# Antibody substitutions against an MJ1316 domain

The target is a bacterial MJ1316 RNA cyclic group end recognition domain-containing protein: MARKKLTSREAYNRILWDKRLDRGAFTLGISDRHAGIEEMHFLDWNPCGDIPWHRIVWIKCGPTIVWARDQEEDALDSGRLPVRAWLEYPG

The starting binder is an antibody Fv: VH: EVQLQQSGAELVKPGASVKLSCKASGYTSTTYLMHWVKQRPGRGLEWIGRINSYDGYIKYNLKFKSKATLTVDKPSSTAYMQLSSLTSEDSAVYYCARRDYTYSGDFKYWGQGTTLTVSS VL: QAVVTQESALTTSPGETVTLTCRSSTGAVTMIHLPNWVQEKPRHLFTGLIGGFSSRNPGVPARFSGSLIGNKAALTITGAQTEDEAIYFCALLINGNRVFGGGTKLTVL

In silico complex, binder last:
Amino acid sequence: MARKKLTSREAYNRILWDKRLDRGAFTLGISDRHAGIEEMHFLDWNPCGDIPWHRIVWIKCGPTIVWARDQEEDALDSGRLPVRAWLEYPG
Amino acid sequence: EVQLQQSGAELVKPGASVKLSCKASGYTSTTYLMHWVKQRPGRGLEWIGRINSYDGYIKYNLKFKSKATLTVDKPSSTAYMQLSSLTSEDSAVYYCARRDYTYSGDFKYWGQGTTLTVSS
Amino acid sequence: QAVVTQESALTTSPGETVTLTCRSSTGAVTMIHLPNWVQEKPRHLFTGLIGGFSSRNPGVPARFSGSLIGNKAALTITGAQTEDEAIYFCALLINGNRVFGGGTKLTVL
């Protein structure tokens, strides 16, 4: 039975608070009505700011999508993240 | 409310290095972003970079990447910026500006500025 | 290299509504540019007014509001007061960098 899909806020917070992860390794894809999808560094996002959470459509680590709104399974939920995502690699 | 106290004015020779400080007092969060900004007369404000207090992650303006080094000392609530290989172009007033993670804009709180004069 | 442009000076009177604007050389200013507005008063007294494109920072008077108007970020002062005489900077997040405008000197006569 598939696990419940993480929201963008839940995905963001999982990265933010996991001390094993390098927050500097992640970027956010932000949808905009006029500009399409634009990238923002993970640490530039303001969780209490004016941009709605639903505008986050994906999270990448380097070129690898680790969470996306339109994907059922993601690397963030499964824990199969790229090595560069880790400050403390679980292995 | 947060108050940012910056270190005093510096007079230094070309080629030297200097380390500027920015100490927070009042209510402070352990998770914040500290920005550093350069102001020269007639040149407006230039963003140097920012440092995240939680994990030390830094983003530099490429213009300043080889000039500035940002650090934080969480126990003392003090952020530092070291400027290296100083030239007359580095003479300016330098500000720290802070965003607390809970809620504020990136530039809500400002220090009083530190004047740096590089003179031969 | 991105250039952020503001009016160099504006004059208003107490009680009037005045709007300052902030334009980017790279194109339209949207919410992802995180427009911040900063007030500089004499003796290098800086404080941030607007922390996203519209939200006031804590403690900022309600007469200050941020918005996006016609591809620009805007700061509106509804019912300007004499103490609002200051220099106002906008800052935009462009390609991971914070880029300040040249500042608008607001005179309140």

Binder residues carry HC (heavy chain) or LC (light chain), numbered sequentially along each chain; unprefixed residues belong to the target. The site includes helical L43 and D44, the loop from W45 to P52, a patch around W17, K19, D22 and R23, and strand residues I30, E38, M40 and H41.

All structures and binding outcomes here are computed, not measured. Each mutant is compared with the reference, the best design so far.

## HC T31S, HC N52D, LC L93Q

HC T31 has no steady contact, HC N52 lies against L43, and LC L93 against M40. Does predicted binding go up, down or stay flat with these substitutions?

Down. The mutant has no reliable pose. One possibility is that HC D52 adds unwelcome negative charge to a loop where HC D55 already sits near D22.

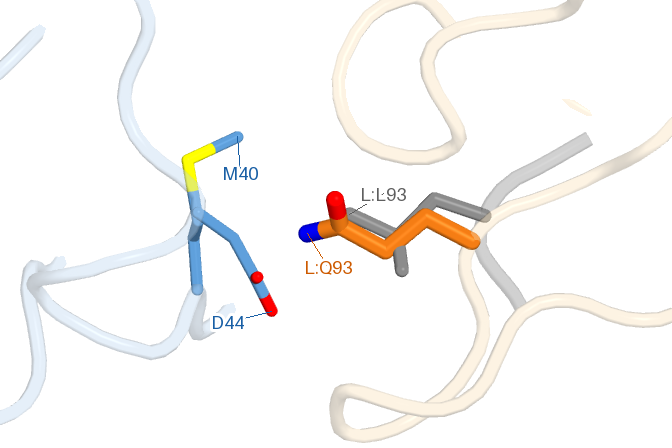
LC L93Q beside M40 and D44, with the old side chain gray, the new one orange and target residues blue. Each close-up shows one of several predicted models, with close polar atoms joined by dashes; some don't hold up in repeat predictions, and the text doesn't count them.

## HC R99K, HC Y101W, LC S54V

HC R99 hydrogen-bonds to the W45 backbone and touches N46, HC Y101 rests on P47, and LC S54 hydrogen-bonds to D50. Is it correct that this mutant is predicted to outperform the reference?

Incorrect; it underperforms badly, with no dependable placement. Lysine offers fewer hydrogen-bonding options, tryptophan needs more room and valine lacks a hydroxyl, so any could contribute.

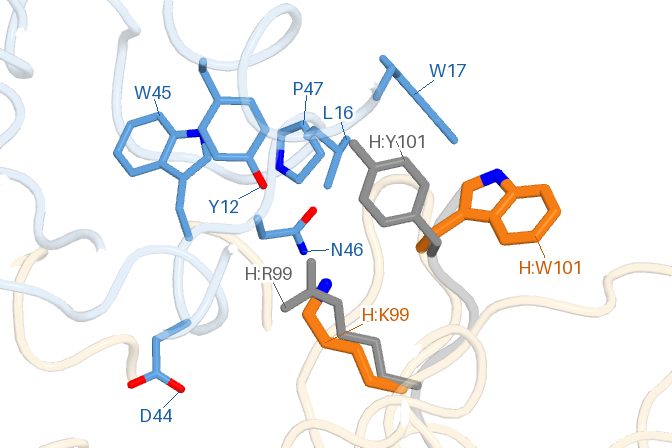
HC Y101W and HC R99K, overlaid on the reference pose near W17, W45, N46 and P47.

## HC N52D, HC D55S, LC L93Q

HC N52 touches L43, HC D55 lies near the like-charged D22, and LC L93 touches M40. Could these substitutions tighten the predicted hold?

Yes, greatly, and this becomes the reference. HC D52 forms a salt bridge with R23, HC S55 only grazes D22 and R23, and LC Q93 hydrogen-bonds to the D44 backbone. The first mutant shares two of these substitutions, which suggests that the new aspartate helps once its acidic neighbor is gone, although that mutant also carries HC T31S.

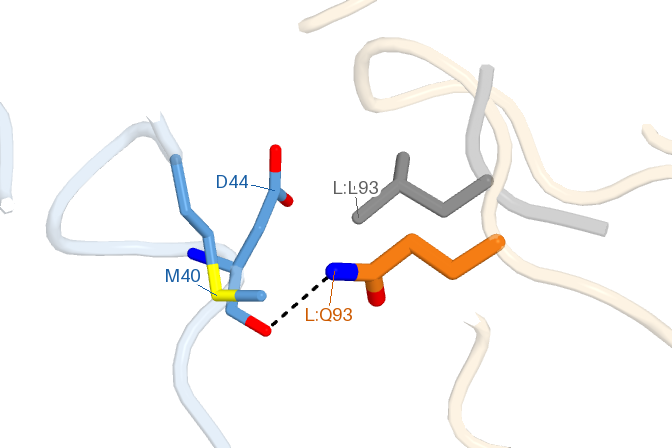
LC L93Q beside M40 and D44.

## HC L33E, HC G105W, LC L34S

HC L33 brushes L43, HC G105 brushes N46, and LC L34 packs against I51. Up, down or flat: where does predicted binding go?

Far down, and the pose is uncertain. Charge near a leucine, bulk in place of glycine and a lost hydrophobic contact are all plausible costs.

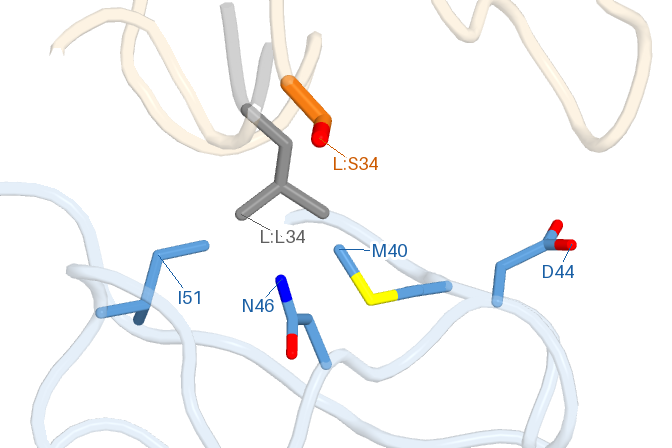
LC L34S among M40, D44, N46 and I51.

## LC G52Y, LC Q93H

LC G52 lies at the edge of G49 and D50, while LC Q93 bonds to the D44 backbone. Is it correct to expect this mutant to beat the reference?

Incorrect; it is predicted to fall far behind. The binder shifts, LC H93 touches M40 instead of D44, and HC R50 and HC Y57 leave L43. LC Y52 makes only glancing contacts. Its bulk, the lost hydrogen bond or both may explain the displacement.

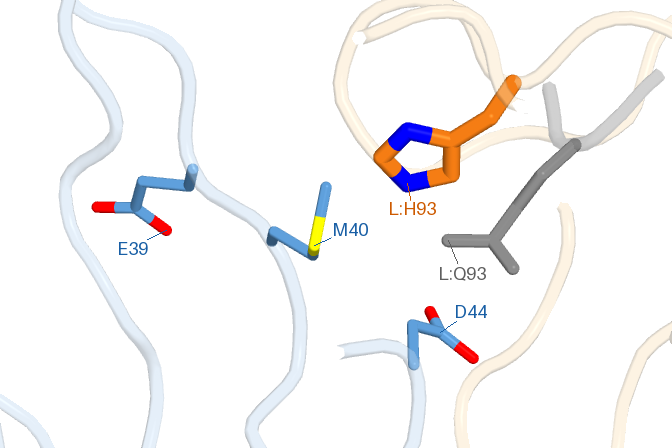
LC Q93H near E39, M40 and D44.

## LC F53T, LC S55N

LC F53 packs against D50, and both it and LC S55 hydrogen-bond to that aspartate. Could threonine and asparagine give a tighter modelled hold?

Yes, a tighter hold, and both carry forward. LC T53 still touches D50, though its backbone bond is gone. LC N55 bonds to D50 and also reaches the C48 backbone. Modest polar side chains may suit this acidic loop, but the two effects cannot be separated.

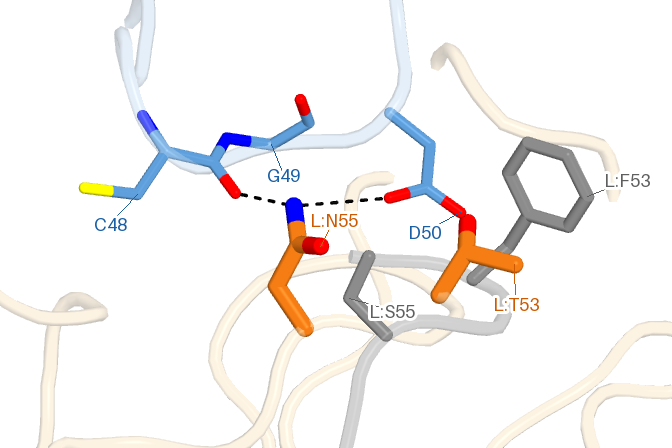
LC S55N and LC F53T beside C48, G49 and D50.

## HC R50E, LC Q93K

HC R50 touches L43 and forms a salt bridge with D44, which LC Q93 also contacts. Does predicted binding rise, fall or stay flat?

It falls. LC K93 makes its own salt bridge with D44, but HC E50 puts a like charge nearby, and HC D52 loses its packing against R23. The new bridge apparently cannot pay for the charge reversal.

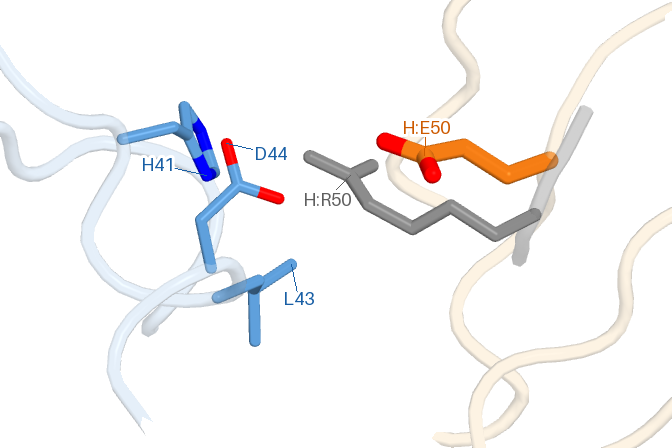
HC R50E near H41, L43 and D44.

## LC M31D, LC S54L

LC M31 packs against I51, and LC S54 bonds to D50 through backbone and side chain. Is it correct that this pair improves on the reference in the model?

Incorrect; it does much worse and has no trustworthy pose. Aspartate is probably a poor partner for I51, especially with D50 adjacent, and leucine cannot replace serine's side-chain bond.

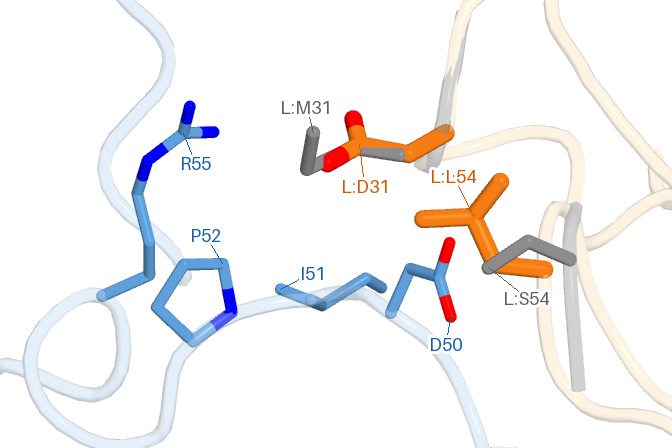
LC M31D and LC S54L, overlaid on the reference pose near D50, I51, P52 and R55.

## LC S54L, LC N55G

Both original side chains hydrogen-bond to D50, and LC N55 also engages C48. Could leucine and glycine tighten the predicted hold?

No, it loosens. Both positions now bond to D50 through backbone alone, and the C48 contacts vanish. LC I32 and LC L34 gain M40, but this seems not to offset the missing polar side chains.

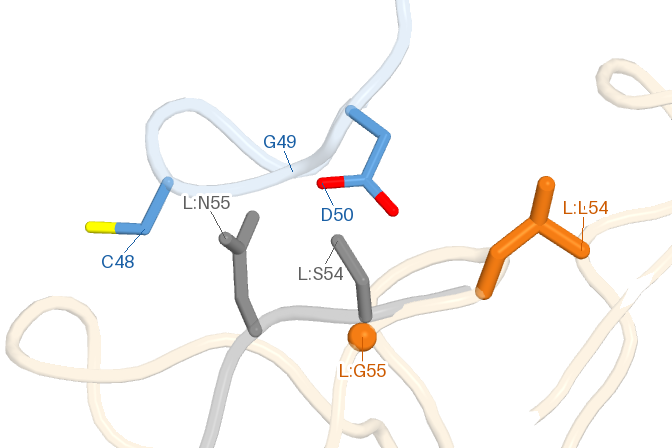
LC N55G and LC S54L beside C48, G49 and D50.

## HC L33F, LC N55D, LC G96D

HC L33 skims L43, LC N55 bonds to C48 and D50, and LC G96 skims D44. Is predicted binding up, down or flat?

Sharply down, with no convincing pose. Each new aspartate would face an acidic target residue, so repulsion is a likely cause, though the phenylalanine may also crowd L43.

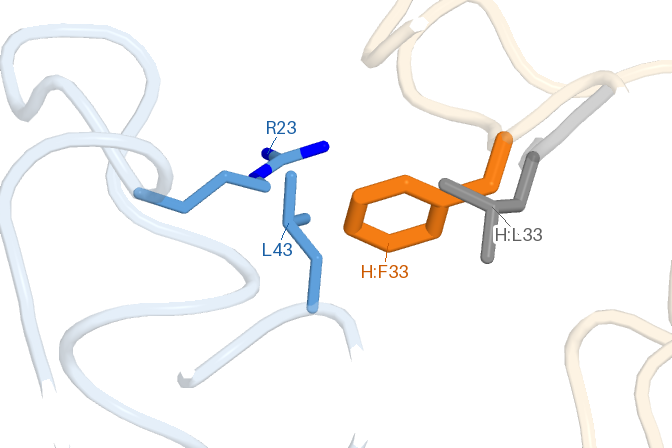
HC L33F, overlaid on the reference pose near R23 and L43.

## HC S104Y, LC N55F

HC S104 bonds to N46 through its backbone, and LC N55 bridges C48 and D50. Is it correct to expect two aromatic rings to outperform them?

Incorrect; predicted performance is on par, so the reference stays. HC Y104 grazes N46 and C48, LC F55 packs against C48, and HC Y101 gains L43. New packing may balance the lost hydrogen bonds.

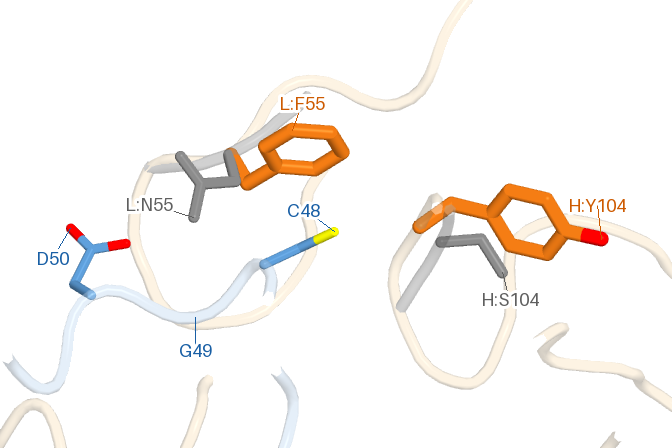
LC N55F and HC S104Y, with C48, G49 and D50.

## LC I32G, LC S54L

LC I32 nestles among I30, E38 and I51, while LC S54 bonds to D50. Could this mutant hold more tightly in the model?

No, far more loosely, and its placement is unreliable. Glycine removes a side chain that spans a largely hydrophobic patch, probably compounding the loss of serine's hydroxyl.

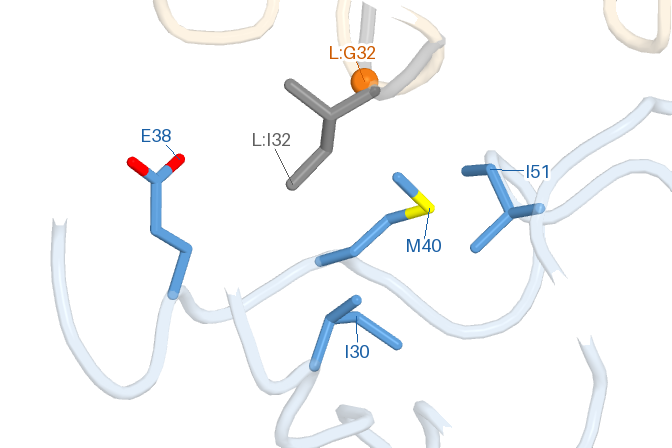
LC I32G, overlaid on the reference pose near I30, E38, M40 and I51.

## HC Y54L, LC L34W

HC Y54 bonds to the K19 backbone and touches K19 and L87; LC L34 touches I51. Does predicted binding move up, move down or stay flat?

Flat, so neither is kept. HC L54 lies against K19, R23 and L87, and LC W34 adds M40, D44, W45 and N46. However, HC R99 and HC S104 lose N46, so the tryptophan may trade contacts more than add them.

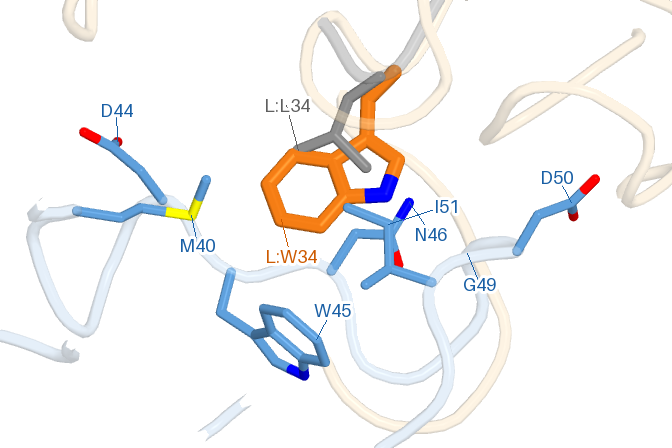
LC L34W among M40, D44, W45, N46 and I51.

## HC S104E, LC L34R

The HC S104 backbone bonds to N46, and LC L34 rests on I51. Is it correct that these charged replacements are predicted to surpass the reference?

Incorrect; they fall well short. HC E104 keeps the backbone bond, and LC R34 leaves I51 for M40 and the D44 backbone. Meanwhile, the salt bridge between HC D52 and R23 breaks, suggesting that the new charges disturb the wider fit.

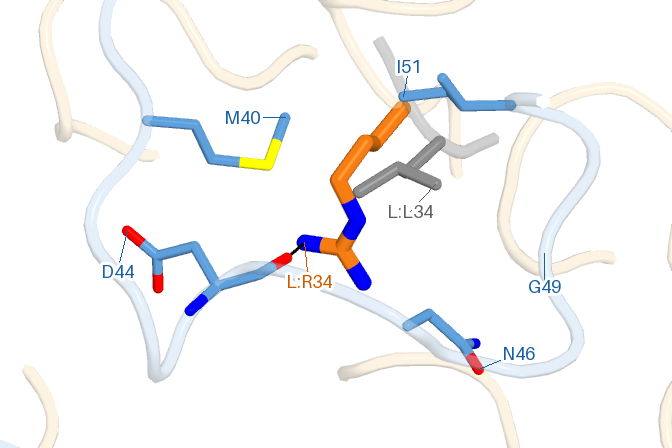
LC L34R near M40, D44, N46 and I51.

## HC Y54I, LC M31I

HC Y54 contacts K19 and L87, and LC M31 contacts I51. Could two isoleucines tighten the predicted hold?

Yes, and this mutant becomes the reference. HC I54 gives up the K19 backbone bond but packs against K19 and R23, whose long carbon stems can suit a nonpolar partner. LC I31 touches D50 as well as I51. Compact branched side chains may fit better, though neither is tested alone.

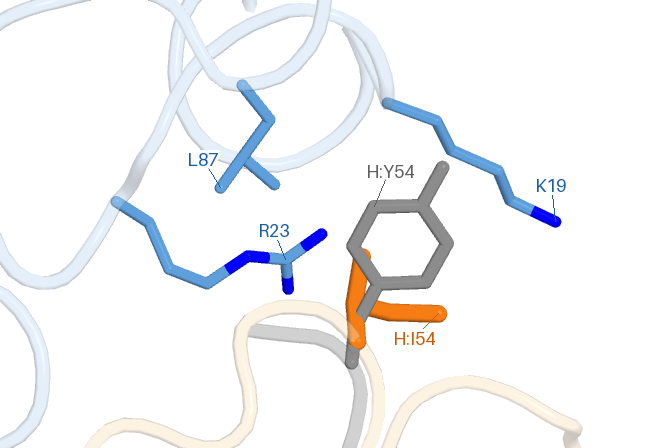
HC Y54I near K19, R23 and L87.

## HC K108D, LC G51S

HC K108 has no lasting target contact, and framework residue LC G51 only brushes N46. Is the predicted effect up, down or flat?

Flat, and the reference stands. HC D108 stays clear of the target and LC S51 still only brushes N46. Both positions are probably too peripheral to matter much.

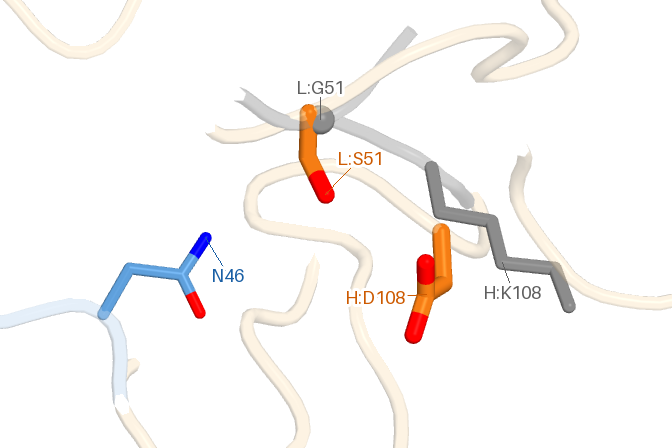
LC G51S and HC K108D, with N46.

## HC T31S, LC G51S

HC T31 now rests against W17, while LC G51 grazes N46. Is it correct to expect two serines to outperform the reference?

Incorrect; the prediction is about level. HC S31 swaps W17 packing for a hydrogen bond to R23, apparently an even trade, and LC S51 remains marginal. This tolerance fits the idea that charge, more than HC T31S, hurts the first mutant.

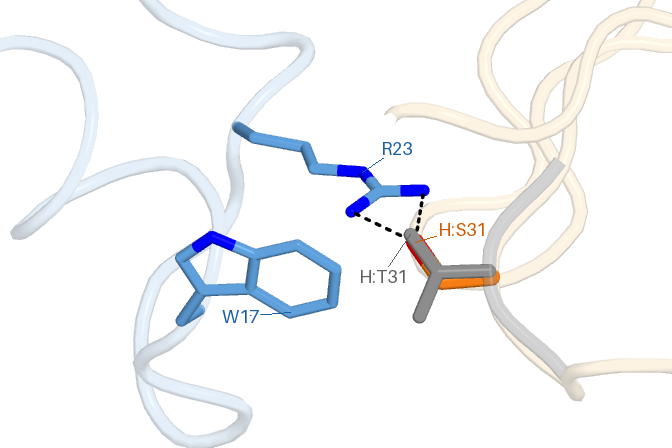
HC T31S near W17 and R23.

## What the target wants

The best design carries HC N52D, HC Y54I, HC D55S, LC M31I, LC F53T, LC S55N and LC L93Q. Its modelled interface is confident, and its predicted binding is far better than at the start.

Its sequence is: VH: EVQLQQSGAELVKPGASVKLSCKASGYTSTTYLMHWVKQRPGRGLEWIGRIDSISGYIKYNLKFKSKATLTVDKPSSTAYMQLSSLTSEDSAVYYCARRDYTYSGDFKYWGQGTTLTVSS VL: QAVVTQESALTTSPGETVTLTCRSSTGAVTIIHLPNWVQEKPRHLFTGLIGGTSNRNPGVPARFSGSLIGNKAALTITGAQTEDEAIYFCALQINGNRVFGGGTKLTVL

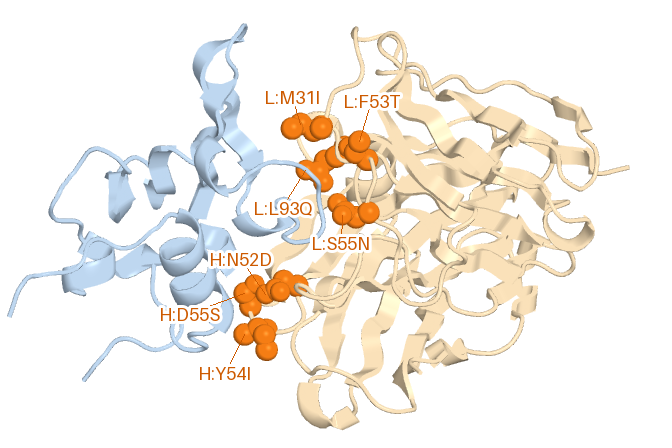
The final complex, with the target pale blue, the binder pale orange and the side chains that differ from the start as orange spheres.

Because substitutions come in groups, preferences at single positions are inferences. Around D44, the predictions favor arginines at HC 50 and LC 98 for salt bridges, with glutamine at LC 93 for the backbone. HC Y57 and HC Y101 cover L43, and HC R99 bonds to the L43 and W45 backbones. Near R23, they favor aspartate at HC 52, a neutral HC 55 and nonpolar packing from HC 54.

At D50, the predictions favor serine at LC 54 and the pairing of LC T53 with LC N55, although phenylalanine at LC 55 appears tolerable. Around I51, they favor hydrophobic residues at LC 31, LC 32 and LC 34. They disfavor acids facing D22, D44 or D50, loss of the LC S54 hydroxyl, charged or tiny residues against I51, and bulky rings replacing the glycines at HC 105 and LC 52.